Designing a nanobody against the phosphohistidine phosphatase SixA

One helical glutamine stands out at this site on SixA, a phosphohistidine phosphatase from Colwelliaceae: two side chains of the starting nanobody hydrogen bond to it, and a third packs against it. Each structure and effect here comes from a computed model of the interface, not from measurement.

The target sequence: MKIFIMRHGEAELQSESDMSRKLTQLGALEAEVMARWLTKKSVTVDAILVSPYVRTQQTAALMNEKLGGELSLQTLSMLTPSGSATDCHDYLDGTLSLERWENILIVSHMPLVSYLTAELSLERSTPVFATAAIAEIDYDVEQMKGNFLGIYTPDDFC

The starting nanobody: EVQLVESGGGQVETGGSLRLSCQASGSTSRILLNAWFRQRPGKEREFVATIIVRPPDPTYGSSVKGRFTISRDNAKSTVYLQMNSLKPEDTAVYYCYAFSSRSESWGQGTQVTVSS

This is the structural model for those sequences.
């Protein structure tokens, strides 16, 4: 199965709180570019797992809309910027053993997205994520590890 | 633009229930997501629940899962938060939220107070 790990789009630098920092217009466009890329891969994304932060909620809503609007969206408090990659890995292995998902999208933040990519990959790849970047992992649910296939940014497709 | 007005807040005893309502007006057909956030005394604003418009699939924060239910009435352009089995820790200002592609809207907030 495939795990796609996405950093939220560009967000405003200041807001009332970090939780409520929203996407910029560019950040929304970045998410739309990446949704078009996933559509061109002809894969059906079965679920979106998303951080509770406004910028990740907005990114996930845009991804869902552009991917056909039939996705299961699940908010996970562990997907915060300071979240534990090991805890996220444990959750995924429990969830993927019960769900029949072929492809999932995880919408989260730096630095967690980098650490999670390393945690899920045999290569222990630790890419730096540009905003709206997506890492692709070919994940083996039985072995609880996968192969890092690459990371893609909005600039790769403009 | 979307405007949001919350109602249904108030005081309730531990174990009680409240139903919050959020009336949306303006360009409501373009809403992609509705949510509730809350701000407990001395804390940052935190996530409570989200419902995406298509499909209308709700999701919850861990502290409220199984006790709270978010729902939409599309005909009335209204979002609800049914809060059951309330605890003193649920005391907060509750904010309605909407996102429409390139814009967001917040309600002014409604106070919920749960007495022991």
């Amino acid at each position: 199965m495939k795990i796609f790990i996405m950093r939220h789009g560009e967000a405003e630098l200041q807001s009332e709180s970090d939780m409520s920092r929203k996407l910029t217009q560019l950040g929304a466009l970045e998410a739309e570019v990446m949704a078009r890329w996933l559509t061109k891969k002809s894969v059906t994304v079965d679920a979106i797992l998303v951080s509770p932060y406004v910028r990740t909620q907005q990114t996930a809503a845009l991804m869902n809309e552009k991917l056909g609007g039939e996705l299961s969206l699940q908010t996970l408090s562990m997907l915060t910027p300071s979240g534990s990659a090991t805890d996220c890995h444990d959750y995924l292995d429990g969830t993927l053993s019960l769900e029949r998902w072929e492809n999932i999208l995880i919408v989260s933040h730096m630095p967690l997205v980098s650490y999670l990519t390393a945690e899920l990959s045999l290569e222990r790849s630790t890419p730096v994520f540009a905003t709206a970047a997506i890492a692709e992992i070919d994940y083996d649910v039985e072995q609880m590890k996968g192969n890092f296939l690459g990371i893609y940014t909005p600039d790769d497709f403009c | 633009e979307v405007q949001l007005v919350e109602s249904g807040g108030g005081q309730v005893e531990t174990g009680g229930s409240l139903r919050l309502s959020c009336q949306a007006s303006g360009s409501t057909s373009r809403i992609l997501l509705n949510a509730w956030f809350r701000q407990r005394p001395g804390k940052e604003r935190e996530f409570v629940a989200t419902i995406i418009v298509r499909p209308p699939d709700p999701t919850y924060g861990s502290s409220v899962k199984g006790r709270f239910t978010i729902s939409r009435d599309n005909a009335k352009s209204t979002v609800y938060l049914q809060m059951n089995s309330l605890k003193p820790e649920d005391t907060a200002v509750y904010y309605c939220y909407a996102f429409s592609s390139r814009s967001e809207s917040w309600g002014q907030g409604t106070q919920v107070t749960v007495s022991s």

Numbering runs sequentially along each chain rather than by an antibody scheme. The glutamine is target Q58, met by the binder's CDR3. CDR1 lies on the same helix, CDR2 reaches a neighbouring strand, and framework residues extend the interface. Each variant is made from the best design so far, called the template, and all edits are to the binder.

Variant 1. Here is the call for D57E+Y97F: predicted binding is sharply down. In the template, CDR2 residue D57 only brushes target L71, S72 and L73, while Y97 in CDR3 hydrogen bonds to target Q58. Phenylalanine lacks the hydroxyl for that bond, a plausible cause, but the variant has no reliable pose and the two edits cannot be separated.

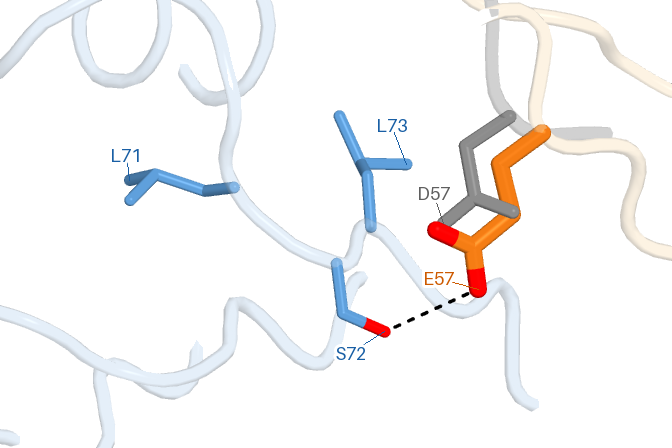
D57E near target L71, S72 and L73, with the old side chain gray, the new one orange and target residues blue. Each close-up shows one of several predicted models, with close polar atoms joined by dashes; the discussion ignores those that don't recur across predictions.

Variant 2. With I52F+V53N in place, predicted binding rises greatly. Both edits lie in CDR2. I52 packs against target L73 alone, whereas F52 spans L73 and A61, suggesting that the ring better fills the space between strand and helix. V53 has no steady contact, and N53 grazes target N64. Neither edit can take sole credit, and both enter the template.

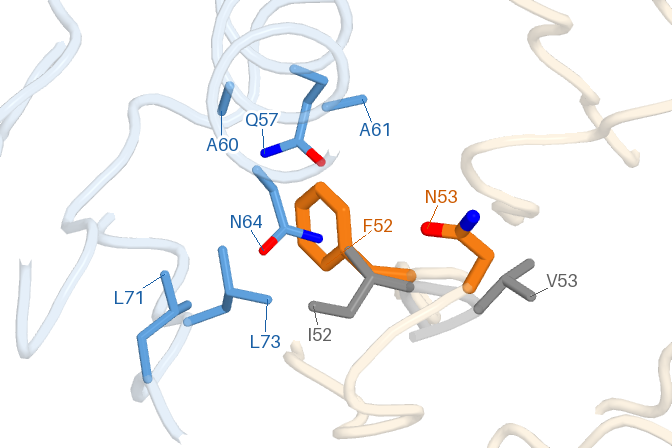
I52F+V53N with target A60, A61, N64 and L73.

Variant 3. On the matter of F99L+E104R, predicted binding suffers badly. In the template's CDR3, F99 rests on target Q58, A61 and L62, while E104 packs against target K22 and hydrogen bonds to Q58. The variant cannot be placed with confidence. Leucine offers less surface, and arginine brings a positive charge near a lysine, so either could be responsible.

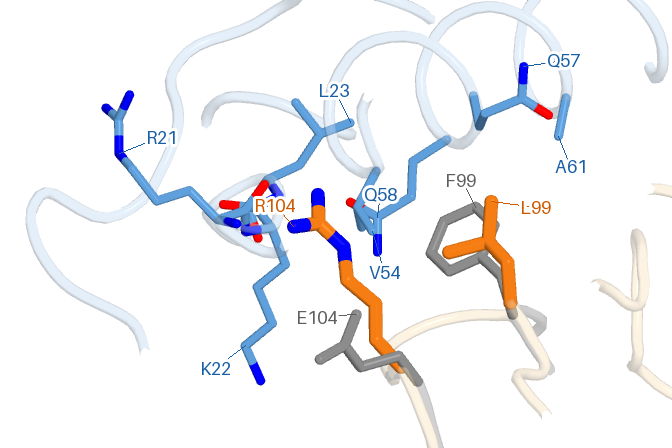
F99L+E104R laid onto the template's pose, near target K22, Q58 and A61.

Variant 4. The R30S+F52W variant is predicted to engage the target less strongly than the template does. CDR1 position 30 makes no steady contact as either residue. W52 keeps target L73 and reaches I48, A60, N64 and L71, but gives up A61. Touching more residues need not mean fitting better, although R30S could also contribute.

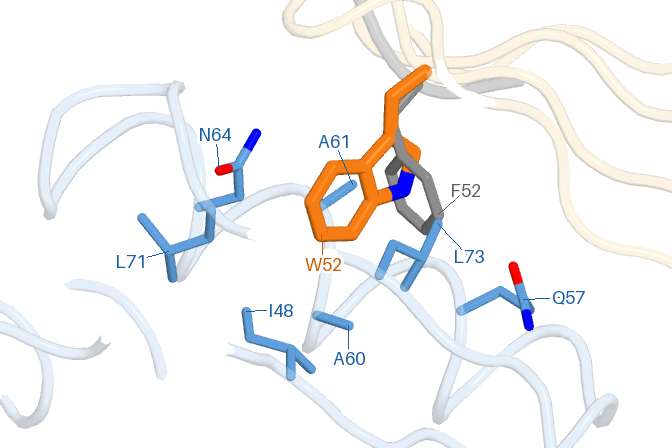
F52W among target I48, A60, A61, N64, L71 and L73.

Variant 5. The L33V change greatly hurts predicted binding. L33 in CDR1 lies against target Q57 and A61, and with valine no dependable pose emerges. The shorter, branched side chain probably cannot reach the helix as leucine does.

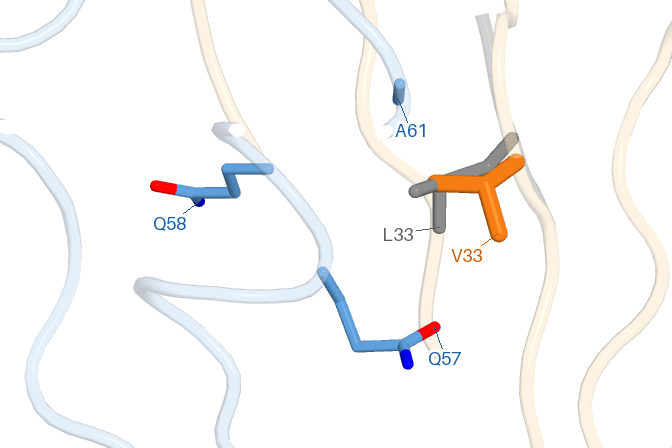
L33V beside target Q57, Q58 and A61.

Variant 6. Here is the call for L33W: modelled binding is far down. The model again finds no convincing placement to replace leucine's packing on target Q57 and A61. Since both a smaller and a larger hydrophobic residue fare poorly, this spot appears to select for shape.

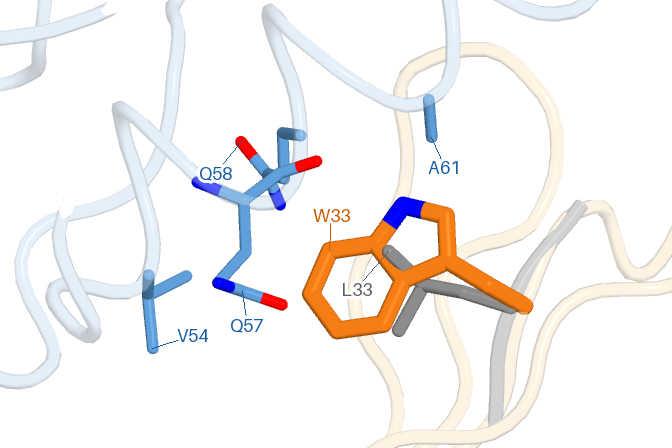
L33W laid onto the template's pose, near target V54, Q57, Q58 and A61.

Variant 7. With F99S in place, predicted binding falls steeply. A small, polar serine is unlikely to cover target Q58, A61 and L62 as the ring does, and the pose becomes uncertain. This single edit shows that position 99 matters in its own right.

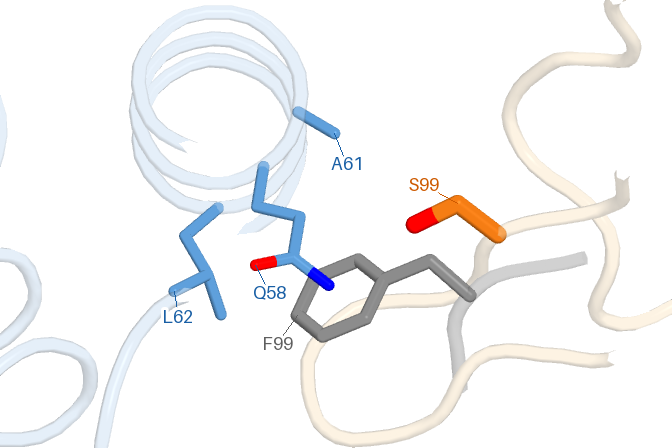
F99S facing target Q58, A61 and L62.

Variant 8. On the matter of D57T, predicted binding improves. D57 has no steady contact in the current template, but T57 packs on target L73. An uncharged side chain with a methyl group probably suits that leucine better than a carboxylate does. Nearby, binder F52 gains target A60, binder T59 replaces P55 against L73, and the backbone hydrogen bond to target N64 passes from binder R54 to N53. D57T joins the template.

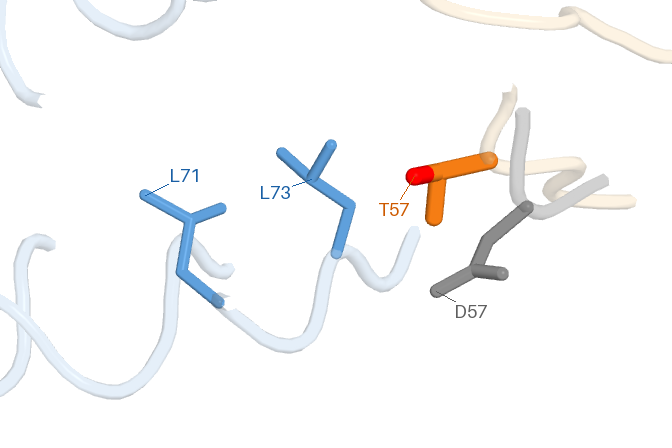
D57T beside target L71 and L73.

Variant 9. The N53T+F99N variant is expected to engage the target far less strongly than the template does. It yields no trustworthy pose, so neither N53's backbone bond to target N64 nor F99's helix packing can be followed. A small polar residue at 99 recalls F99S and may suffice as an explanation, leaving the effect of N53T unknown.

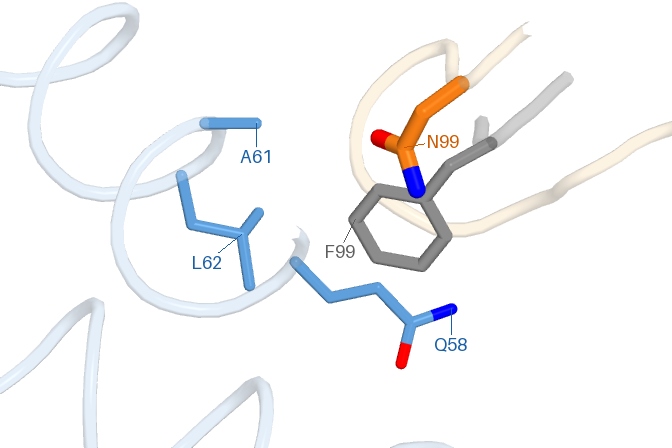
F99N facing target Q58, A61 and L62.

Variant 10. The T59E change severely hurts predicted binding. T59 in CDR2 packs along target L73, Q74 and T75 and hydrogen bonds to T75. E59 still touches Q74 and T75, bonding to the latter's backbone, but loses L73. Binder T57 also leaves L73, and F52 leaves target A60. A new salt bridge from binder R54 to target E70 does not make up the difference. The long, charged side chain seems to unsettle CDR2's packing on the strand.

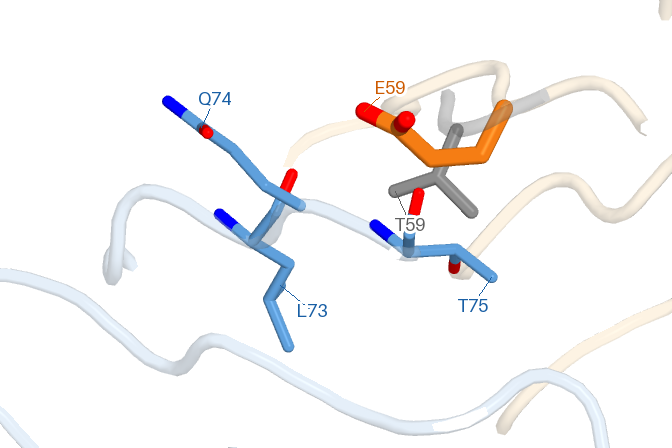
T59E along target L73, Q74 and T75.

Variant 11. Here is the call for E104D: predicted binding is essentially flat. The shorter acid trades E104's packing on target K22 and hydrogen bond to Q58 for a salt bridge with K22, while binder Y97 gains contact with target V54. These changes appear to balance, and the template keeps E104.

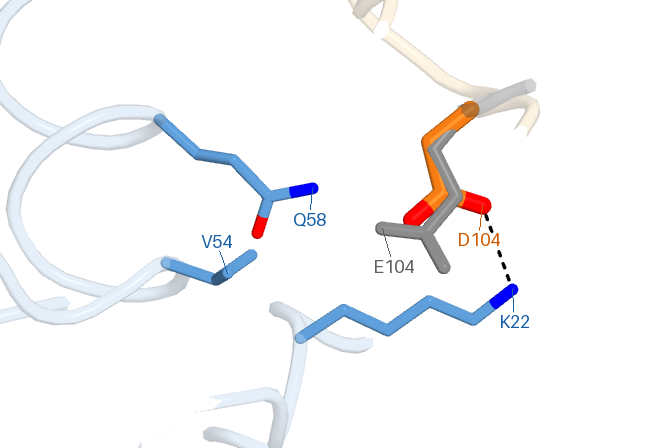
E104D with target K22, V54 and Q58.

Variant 12. With F99L in place, computed binding falls a long way. No credible pose remains, so this edit is damaging even without E104R. Leucine is hydrophobic too, which suggests that target Q58, A61 and L62 need the broad, flat face of phenylalanine.

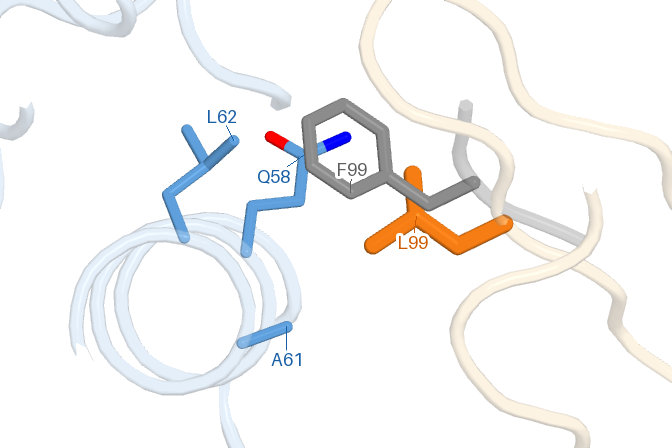
F99L facing target Q58, A61 and L62.

Variant 13. On the matter of N53D+Y97S, predicted binding suffers heavily. The template bonds to target N64 through N53 and to target Q58 through Y97, but the variant's placement is unresolved. Serine probably cannot reach Q58, and aspartate adds negative charge near target E65. Either may contribute.

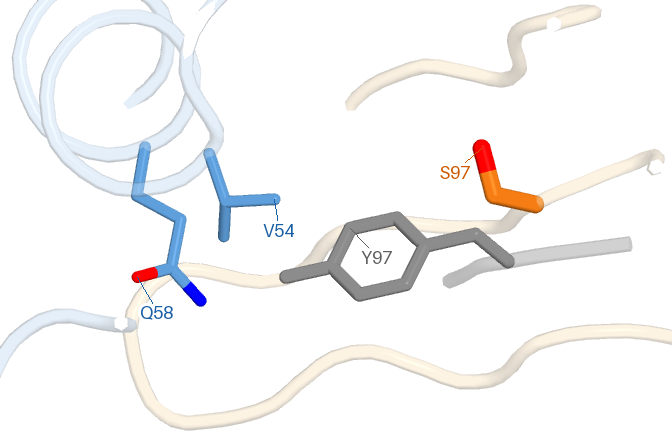
Y97S near target V54 and Q58.

Variant 14. The F52W variant is predicted to engage the target much less strongly than the template does. W52 retains target A60, A61 and L73 and adds N64. The backbone bond to N64 returns from binder N53 to R54, and binder R102 loses its packing on target A28. These contacts do not fully explain so large a drop, but both tryptophan variants are consistent with a ring too bulky for the space.

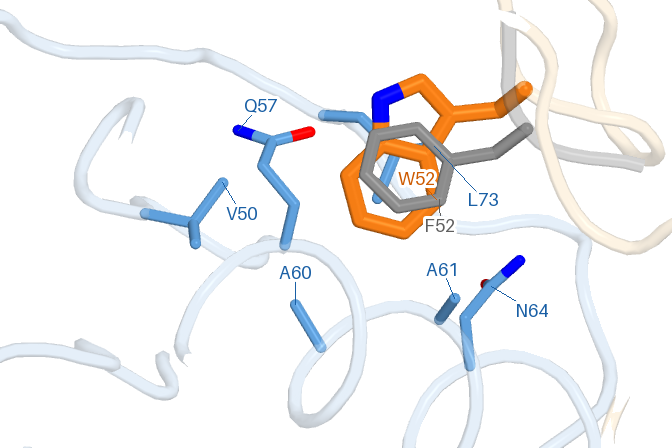
F52W among target A60, A61, N64 and L73.

Variant 15. The F99R+S101F change greatly hurts expected binding. In the template, F99 covers the target helix and its CDR3 neighbour S101 only skims target A28 and L62. The variant has no well-defined pose. Losing the ring at 99 fits the earlier pattern, so nothing firm can be said about S101F.

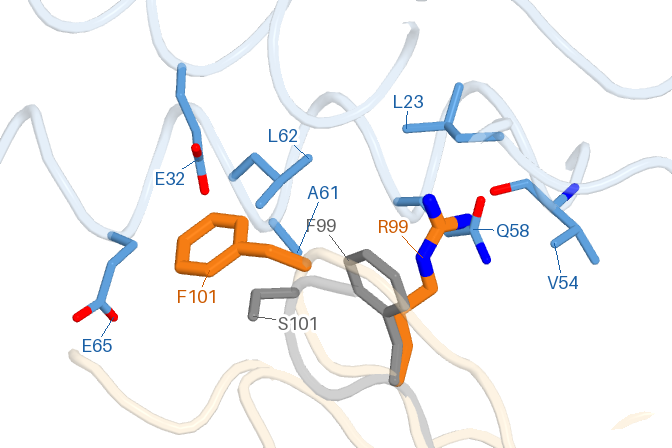
F99R+S101F laid onto the template's pose, near target E32, Q58, A61 and L62.

Variant 16. Here is the call for T50H: predicted binding is strongly down. T50 in CDR2 hydrogen bonds to target Q57, and with histidine the model cannot settle on an arrangement. Histidine can also form hydrogen bonds, so its bulk or geometry is the likelier problem.

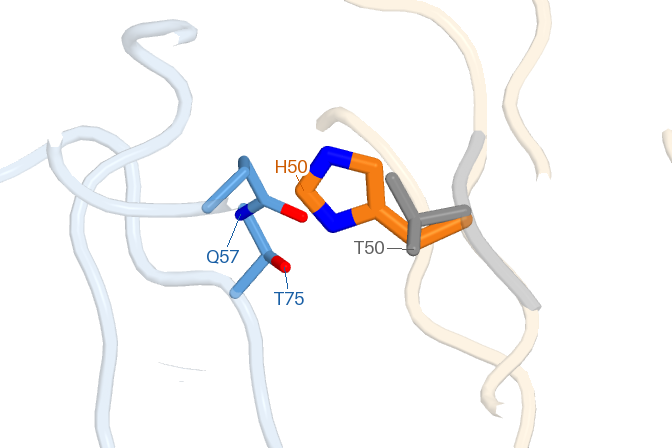
T50H laid onto the template's pose, near target Q57 and T75.

The best design is variant 8, carrying I52F+V53N+D57T. Its modelled interface is confident, and it is predicted to bind far better than the starting nanobody.

Its sequence: EVQLVESGGGQVETGGSLRLSCQASGSTSRILLNAWFRQRPGKEREFVATIFNRPPTPTYGSSVKGRFTISRDNAKSTVYLQMNSLKPEDTAVYYCYAFSSRSESWGQGTQVTVSS

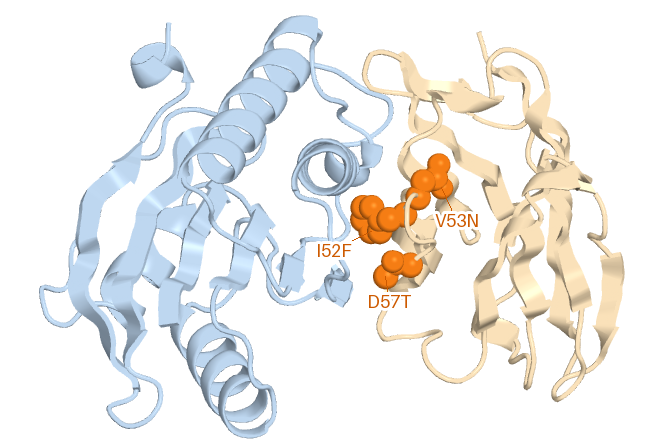
The final complex, with the target pale blue, the binder pale orange and side chains that differ from the start as orange spheres.

The predictions favor a binder that fits closely over the target helix from Q57 to E65 and the strand from L73 to T75. On the helix, they favor phenylalanine at binder position 99, leucine at 33 and a small hydrogen-bonding threonine at 50. Tyrosine at 97 is worth keeping for its bond to target Q58, though it is never edited alone. Toward the strand, they favor phenylalanine at 52, introduced together with asparagine at 53, and compact, uncharged threonines at 57 and 59 against target L73. Either acid serves at 104, beside target K22.

Untested positions also contribute in the model. Binder L32, F37, F47 and W106 supply packing, while R45, R54 and R102 form salt bridges with target E16, E65 and E32, respectively. The predictions argue against replacing the ring at 99, putting valine or tryptophan at 33, enlarging 50 or 52 further, or placing an acid at 57 or 59.